A nanobody against the ATP-binding protein of a bacterial ABC transporter

A leucine on a loop of the target, the ATP-binding protein of a bacterial ABC transporter, offers a hydrophobic knob near an aspartate and an accessible strand. All structures and outcomes here come from computation, not measurement, and may not reflect real binding.

Target sequence: MKAVPPASRKERSAVIQARDLGAGYGPRAVLAKLSFDLPWRRASVVLGPGGSGKSTLLRALVNDRLGDGADFWVRGQLTLPVSAQAVVPQGRPAESRTLGELLGPDARQTLESVWACAPAAAVRLDRLRERPVALLPEGLWRLALLTVAIANKAPLVLLDEPEVGLSGDGVRWLARRLLMLRAERTVVLVTQHLPLARMVADHVLLLDEGMLVDQAPPRHFFDEPELRRHTC

Starting nanobody: QVQLQESGGGLVQAGGSLRLSCAASGSLQSINVMGWYRQAPGKQRELVAAIKSSGSTEYANSVKGRFTISRDNAANTVYLQMNSLKPEDTAVYYCNVRDNLPGGLYINYWGQGTQVTVSS

Predicted complex (target, then binder):
Amino acid sequence: MKAVPPASRKERSAVIQARDLGAGYGPRAVLAKLSFDLPWRRASVVLGPGGSGKSTLLRALVNDRLGDGADFWVRGQLTLPVSAQAVVPQGRPAESRTLGELLGPDARQTLESVWACAPAAAVRLDRLRERPVALLPEGLWRLALLTVAIANKAPLVLLDEPEVGLSGDGVRWLARRLLMLRAERTVVLVTQHLPLARMVADHVLLLDEGMLVDQAPPRHFFDEPELRRHTC
Amino acid sequence: QVQLQESGGGLVQAGGSLRLSCAASGSLQSINVMGWYRQAPGKQRELVAAIKSSGSTEYANSVKGRFTISRDNAANTVYLQMNSLKPEDTAVYYCNVRDNLPGGLYINYWGQGTQVTVSS
Repeated sequence: MKAVPPASRKERSAVIQARDLGAGYGPRAVLAKLSFDLPWRRASVVLGPGGSGKSTLLRALVNDRLGDGADFWVRGQLTLPVSAQAVVPQGRPAESRTLGELLGPDARQTLESVWACAPAAAVRLDRLRERPVALLPEGLWRLALLTVAIANKAPLVLLDEPEVGLSGDGVRWLARRLLMLRAERTVVLVTQHLPLARMVADHVLLLDEGMLVDQAPPRHFFDEPELRRHTC
Repeated sequence: QVQLQESGGGLVQAGGSLRLSCAASGSLQSINVMGWYRQAPGKQRELVAAIKSSGSTEYANSVKGRFTISRDNAANTVYLQMNSLKPEDTAVYYCNVRDNLPGGLYINYWGQGTQVTVSS
């Protein structure tokens, strides 16, 4: 895996590149030989049924081999031209700190900046910033986590099913924020939520049983959603 | 927001020793794992050694017994003592820091790398 920017000399289309990428746990191979390119400052969406290897692909992309896996391994070539990646995993946190504590002394300004394209989210989270994150209403703790991830300004943001548990309004706020984010950063989104994928994807990978079945622009997989060009 | 300062690389004869260090500074929430990866020309980046805040360590088989990883939690600094160096250890060595954030969030940070060259 290489962290050197690939195209500083002629273009800013630096890309996550995988060649014959395999990954698994001990003797169990989960990803076969995957080869793909993911574009710079675009949102790439990984689609596939449950058990297709989507979360394992995300884990391989962050090179998460340390300390928490039962024999996790990665093979093949993977080039990541970034110095940092933020990972937004799934699941309600066991987090006793408040959103205000996690964002620091400029929490209101941070919320307003992060959620400029969906001001209702900023107002809602600001009013709750002194509550422990674990005690925020369902859905809102997820937007709070996303706020913290975005505030850390990593050039690559990877999200594992961030829509799970969100209300319809929450998913719309998430989609608007991801549309803004993909213009600023490189985004990789693992999801089974087709409406969200249709709204935000610039590129699609289709996984099935650990194999890359197809990769194409979203037009190949969906009609272009009305909001896809809408920028916050 | 996080800066990694790597040092200690260089040219050394086979059989020699080097000590790498990497200090993490900036707005960190919780450093859980620190480690070293290396990448030789034409090869992919591979894990060399990692150490958790608990002191638990992991090593690549190719360096076990020759390299020792350690950390100073108070200084957020990780060290790699490389003994009995071989030409095969020639690579750019990268510091890696995992900063754990709330809700299972984490950010991996990578250093810019330091060259280690082992001559015959």

Numbering runs sequentially along each chain rather than following an antibody scheme. The knob is target Leu66, covered by binder Val33, Tyr37, Leu47 and Ala50. The binder's CDR3 pairs with the target backbone at Gln85 and Val87, and its Arg98 forms a salt bridge with target Asp64. This design is the first baseline.

The first candidate is Asn100→Asp, at a CDR3 position with no steady target contact. The predicted interaction keeps roughly the baseline's strength. The aspartate also finds no partner, which probably explains why the charge matters little.

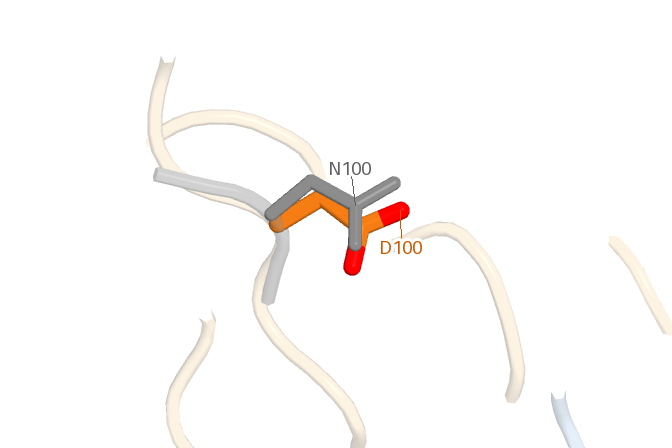
Asn100→Asp, with no target residue near enough to draw; close-ups show old side chains in gray, new ones in orange and target residues in blue. Each close-up shows one of several predicted models, with close polar atoms joined by dashes; only those that persist from model to model count as bonds in the text.

Next is Val33→Thr/Tyr106→Lys. Val33, in CDR1, packs on target Leu66, while Tyr106, in CDR3, hydrogen-bonds to target Asp64 and meets Val87 through both backbone and side chain. Carrying this pair, the binder forms a far weaker predicted interaction than the baseline. No reliable pose emerges. Both substitutions reduce hydrophobic surface, so either could be responsible.

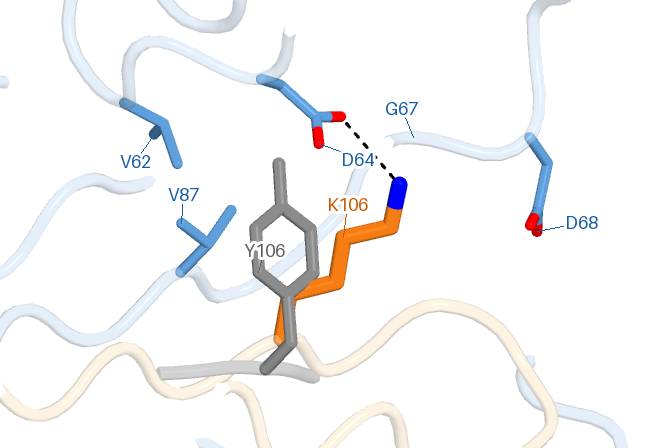
Tyr106→Lys with target Val62, Asp64 and Val87.

Tyr106→Met/Asn108→Arg changes the same tyrosine and a residue that pairs with the backbone of target Gln85. If you make these substitutions, predicted binding drops far below the baseline. The binder has no dependable placement. Losing the ring and crowding the strand with arginine are both plausible causes.

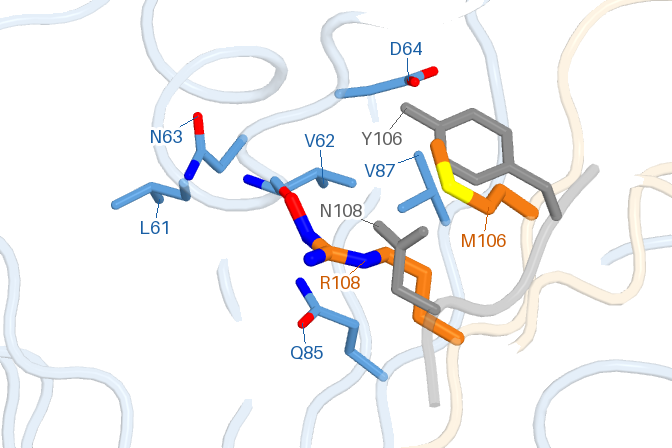
Tyr106→Met/Asn108→Arg with target Asp64, Gln85 and Val87.

Gly103→Tyr replaces a CDR3 glycine that grazes target Pro89, Gly91, Pro93 and Leu145. Modeling suggests that the binder loses much of the baseline's affinity. Its pose is uncertain, but this turn may need glycine's small size or backbone freedom.

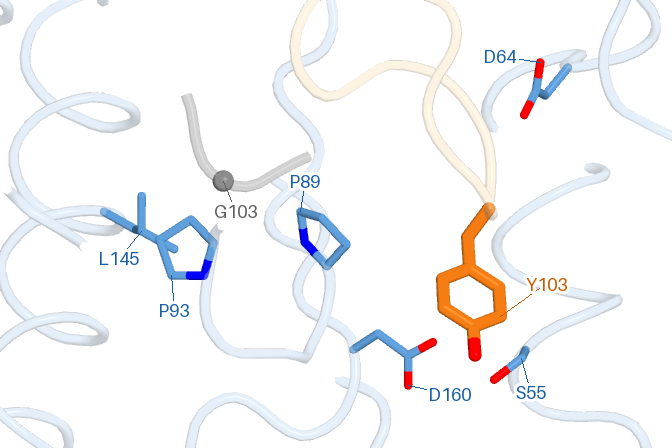
Gly103→Tyr, laid onto the earlier pose, with target Pro89, Pro93 and Leu145.

Tyr106→Ala removes the ring and hydroxyl that meet target Val87 and Asp64. The substitution severely compromises predicted affinity relative to the baseline, and no convincing pose remains. Made alone, it shows that the side chain matters, probably because the ring supports the strand pairing.

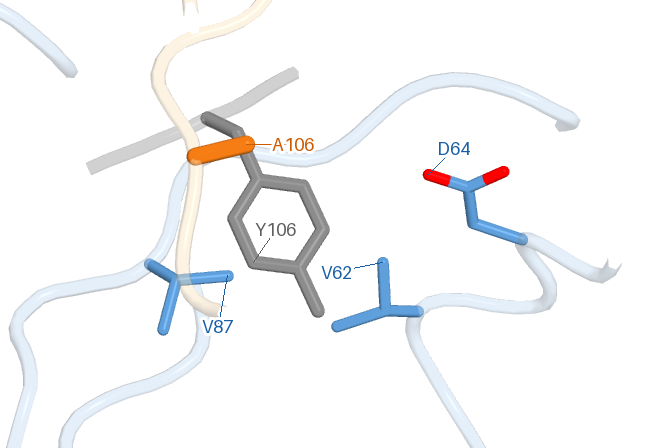
Tyr106→Ala with target Val62, Asp64 and Val87.

Gly104→Val alters a CDR3 residue that only brushes target Pro89. As I read the prediction, it is a loss for binding against the baseline. The model cannot place the binder with confidence. A branched side chain may restrict the turn.

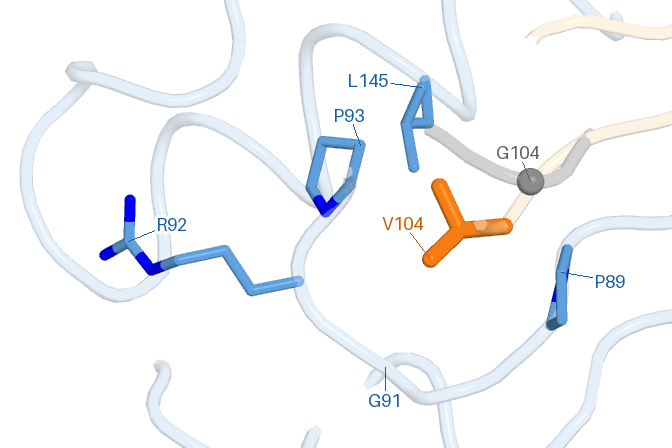
Gly104→Val with target Pro89, Pro93 and Leu145.

Lys52→Leu changes a CDR2 residue lying lightly against target Gly67. The modeled interaction loses strength against the baseline, and the pose becomes doubtful. So faint a contact explains little, though this rim may prefer a flexible, polar side chain.

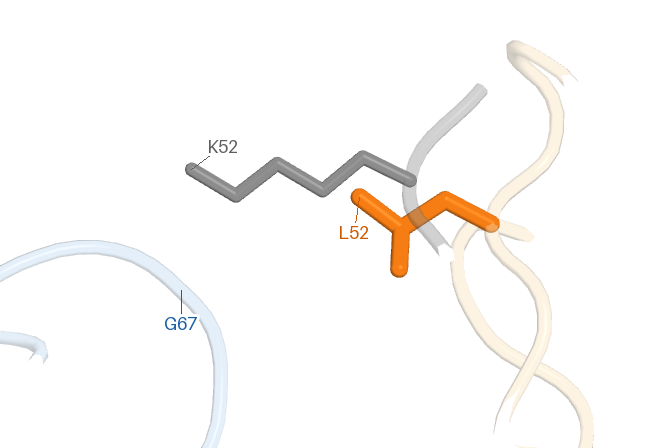
Lys52→Leu with target Gly67.

Ala50→Val enlarges a CDR2 residue that packs on target Leu66. With it, the binder's predicted interaction is weaker than the baseline's. No trustworthy pose results, perhaps because the space beside the knob cannot take two more methyl groups.

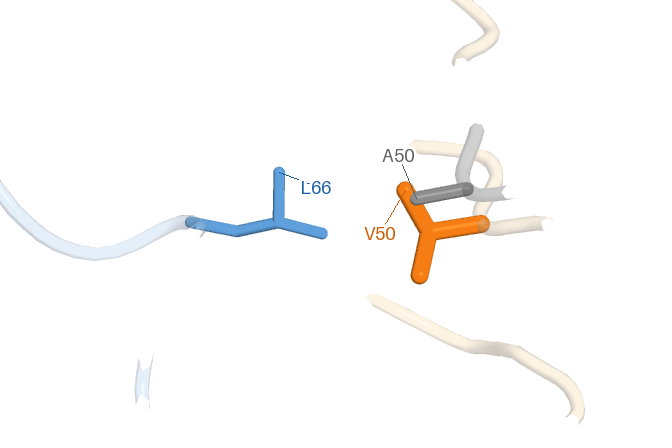
Ala50→Val with target Leu66.

Val33→Leu/Asn108→Met changes one residue packed on target Leu66 and another paired with the backbone of target Gln85. Make both, and predicted binding goes up over the baseline. Leu33 stays on the knob, although binder Leu47 loses that contact. Met108 keeps the backbone bond and adds packing on target Val62 and Asp64, plausibly through its longer, nonpolar reach. This candidate becomes the baseline.

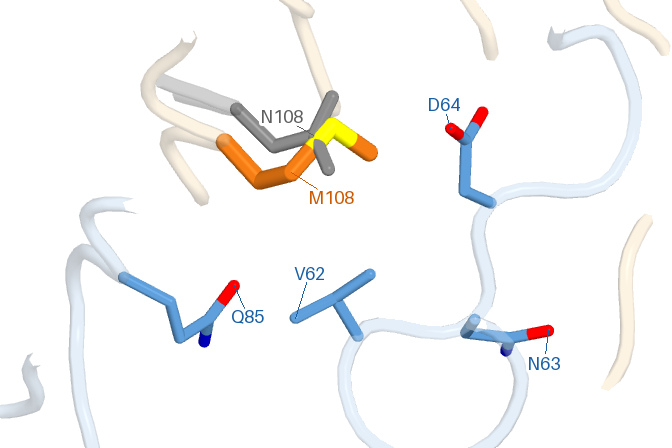
Asn108→Met with target Val62, Asp64 and Gln85.

The next candidate is Lys52→Trp/Gly104→Val. In the current baseline, Lys52 packs on target Leu66 and hydrogen-bonds to its backbone, and Gly104 skims target Pro89. Modeling indicates that the binder loses affinity. Trp52 rests on target Gly67 without that hydrogen bond, and Val104 packs on target Pro89 and Pro93. The pose shifts, costing contacts that include binder Tyr37's bond to target Asn63. The new packing apparently fails to repay those losses.

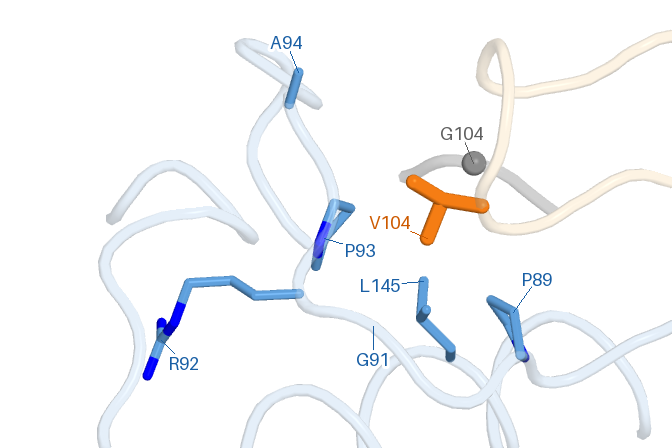
Gly104→Val with target Pro89, Pro93 and Leu145.

Leu105→Phe/Tyr106→Arg replaces a leucine packed on target Val88, Val148 and Ala149, and the tyrosine on target Val87. The pair sharply compromises predicted affinity against the baseline. Phe105 spreads over the hydrophobic patch and Arg106 forms a salt bridge with target Asp64. Yet the pose moves, and binder Tyr37 and Pro102 lose contacts with target Asn63 and Leu102. Attractive local contacts may come at the expense of overall fit, though the two effects cannot be separated.

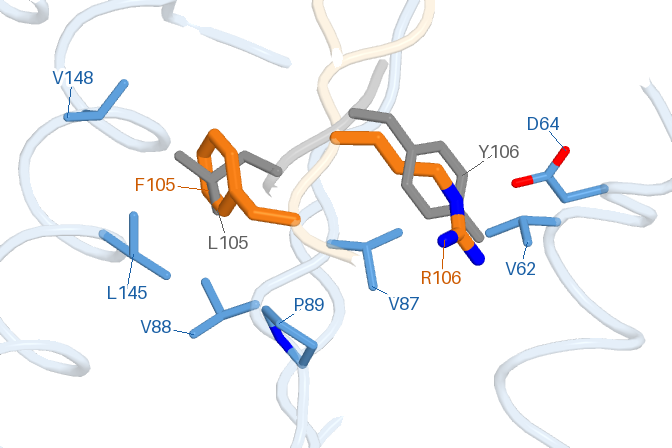
Leu105→Phe/Tyr106→Arg with target Asp64, Val87, Val88 and Val148.

Ile31→Asn changes a CDR1 residue with no steady target contact. The way I see the prediction, it is a gain over the baseline. Asn31 makes no steady contact either, though binder Gln44 now packs on target Gly76 and binder Arg98 on target Leu66. Any benefit is presumably indirect, as the contacts do not explain it. The substitution joins the baseline.

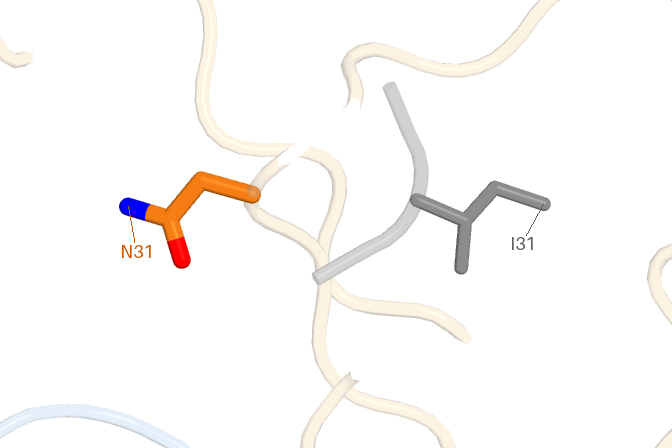
Ile31→Asn, with the old binder laid onto the new pose and no target residue near enough to draw.

Leu33→Val restores the starting residue at a position packed on target Leu66. The computed interaction holds about the baseline's strength. Valine covers the knob too, suggesting that Met108 supplied the earlier paired gain. Leu33 stays.

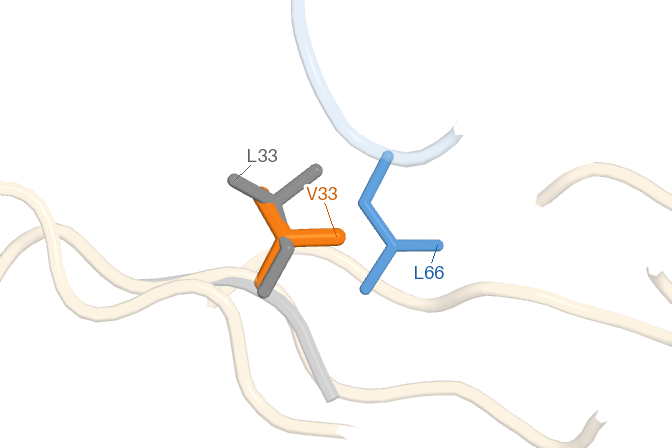
Leu33→Val with target Leu66.

Arg98→Met/Met108→Ile changes two residues that meet target Asp64. Arg98 supplies the salt bridge and also touches target Leu66 and Gly67, while Met108 also contacts target Val62 and Gln85. Carrying both, the binder is predicted to interact far more weakly than the baseline. No firm pose is found. The missing charge is a likely cause, but branching at 108 could contribute.

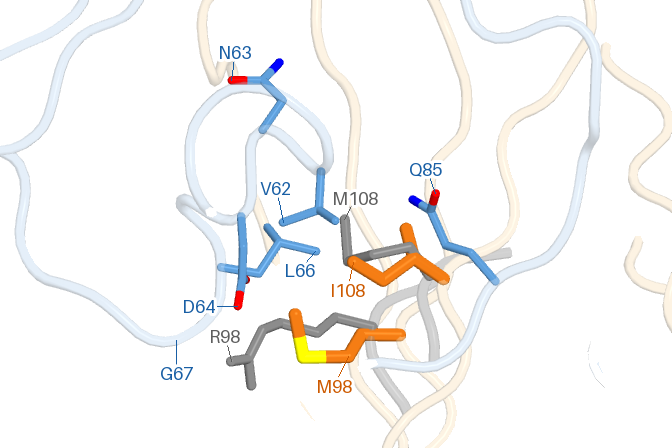
Arg98→Met/Met108→Ile with target Val62, Asp64, Leu66 and Gln85.

In Gly103→Arg/Leu105→Tyr, the glycine's backbone bonds to target Glu95 and the leucine sits on target Val88, Val148 and Ala149. If you make this pair, expected binding falls well below the baseline. The placement is unreliable. Both residues grow, plausibly overfilling the space around the CDR3 tip.

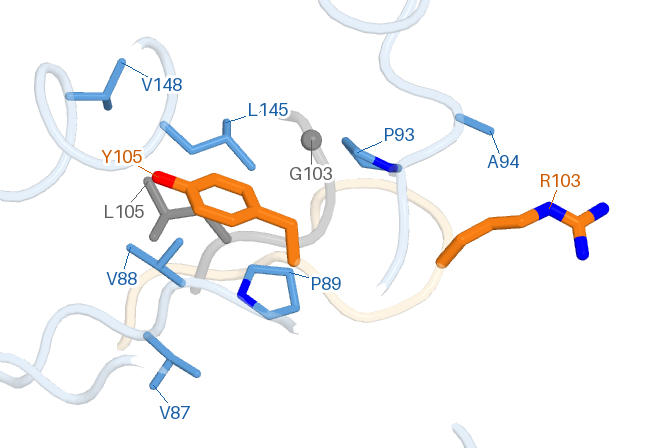
Gly103→Arg/Leu105→Tyr with target Val88, Pro93, Leu145 and Val148.

Leu101→Tyr/Tyr109→Phe changes two CDR3 residues, one scarcely reaching target Asn152 and the other packed on target Ala84. Modeling suggests that the binder gains affinity over the baseline. Tyr101 packs on target Leu102 and Val148 and makes a backbone hydrogen bond to target Arg97, while Phe109 stays on Ala84. Binder Asn100 and Gly103 gain backbone bonds to target Arg97 and Trp141, respectively, although some packing is lost, including binder Met108 on target Val62. The new ring may settle the loop against the target helices, but neither substitution is tested alone. Both enter the baseline.

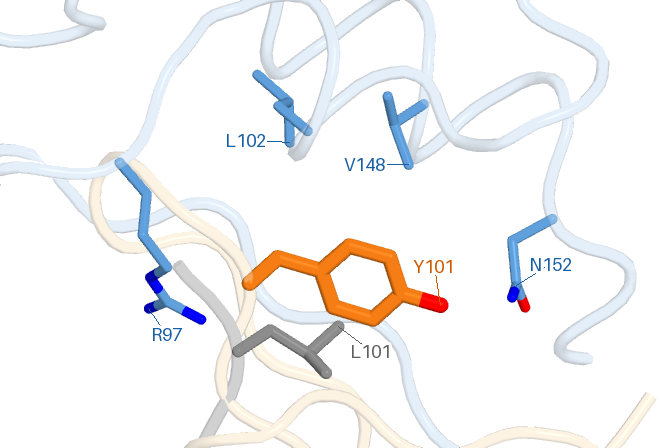
Leu101→Tyr with target Arg97, Leu102, Val148 and Asn152.

Gly103→Asn replaces the glycine whose backbone now bonds to target Glu95 and Trp141. The substitution greatly compromises predicted affinity relative to the baseline. Asn103 packs on target Pro93 and Leu145, but both bonds vanish, as do those from binder Asn100 and Tyr101 to target Arg97. Even a modest side chain seems to unseat this turn.

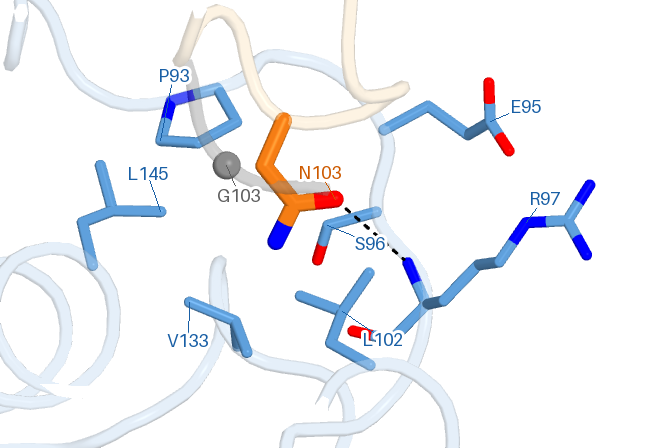
Gly103→Asn with target Pro93, Glu95, Arg97 and Leu145.

The best design overall carries Ile31→Asn/Val33→Leu/Leu101→Tyr/Asn108→Met/Tyr109→Phe. Its interface is confidently modeled, and its predicted binding is far better than that of the start.

Final nanobody: QVQLQESGGGLVQAGGSLRLSCAASGSLQSNNLMGWYRQAPGKQRELVAAIKSSGSTEYANSVKGRFTISRDNAANTVYLQMNSLKPEDTAVYYCNVRDNYPGGLYIMFWGQGTQVTVSS

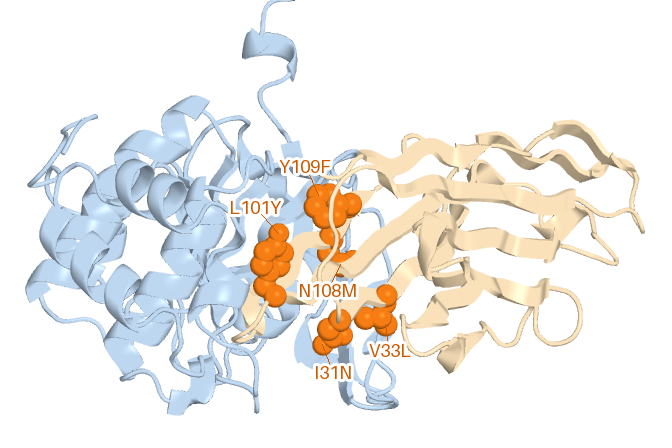
The final complex, with the target in pale blue, the binder in pale orange and side chains that differ from the start as orange spheres.

Against this target, the predictions favor a CDR3 whose positions 106 and 108, followed by framework Trp110, pair with the target backbone at Val87, Gln85 and Ser83. Around target Asp64 they favor tyrosine at binder position 106, methionine at 108 and a retained Arg98. The target's helical patch suits binder Leu105 and, as part of a paired change, an aromatic ring at 101. Around target Leu66, valine or leucine serves at binder position 33, with a small alanine at 50 and lysine at 52. Binder position 31 does better with asparagine than isoleucine, for unclear reasons.

The predictions argue against side chains at binder Gly103 and Gly104, replacing Tyr106, crowding target Leu66, and accepting new local contacts that shift the whole pose.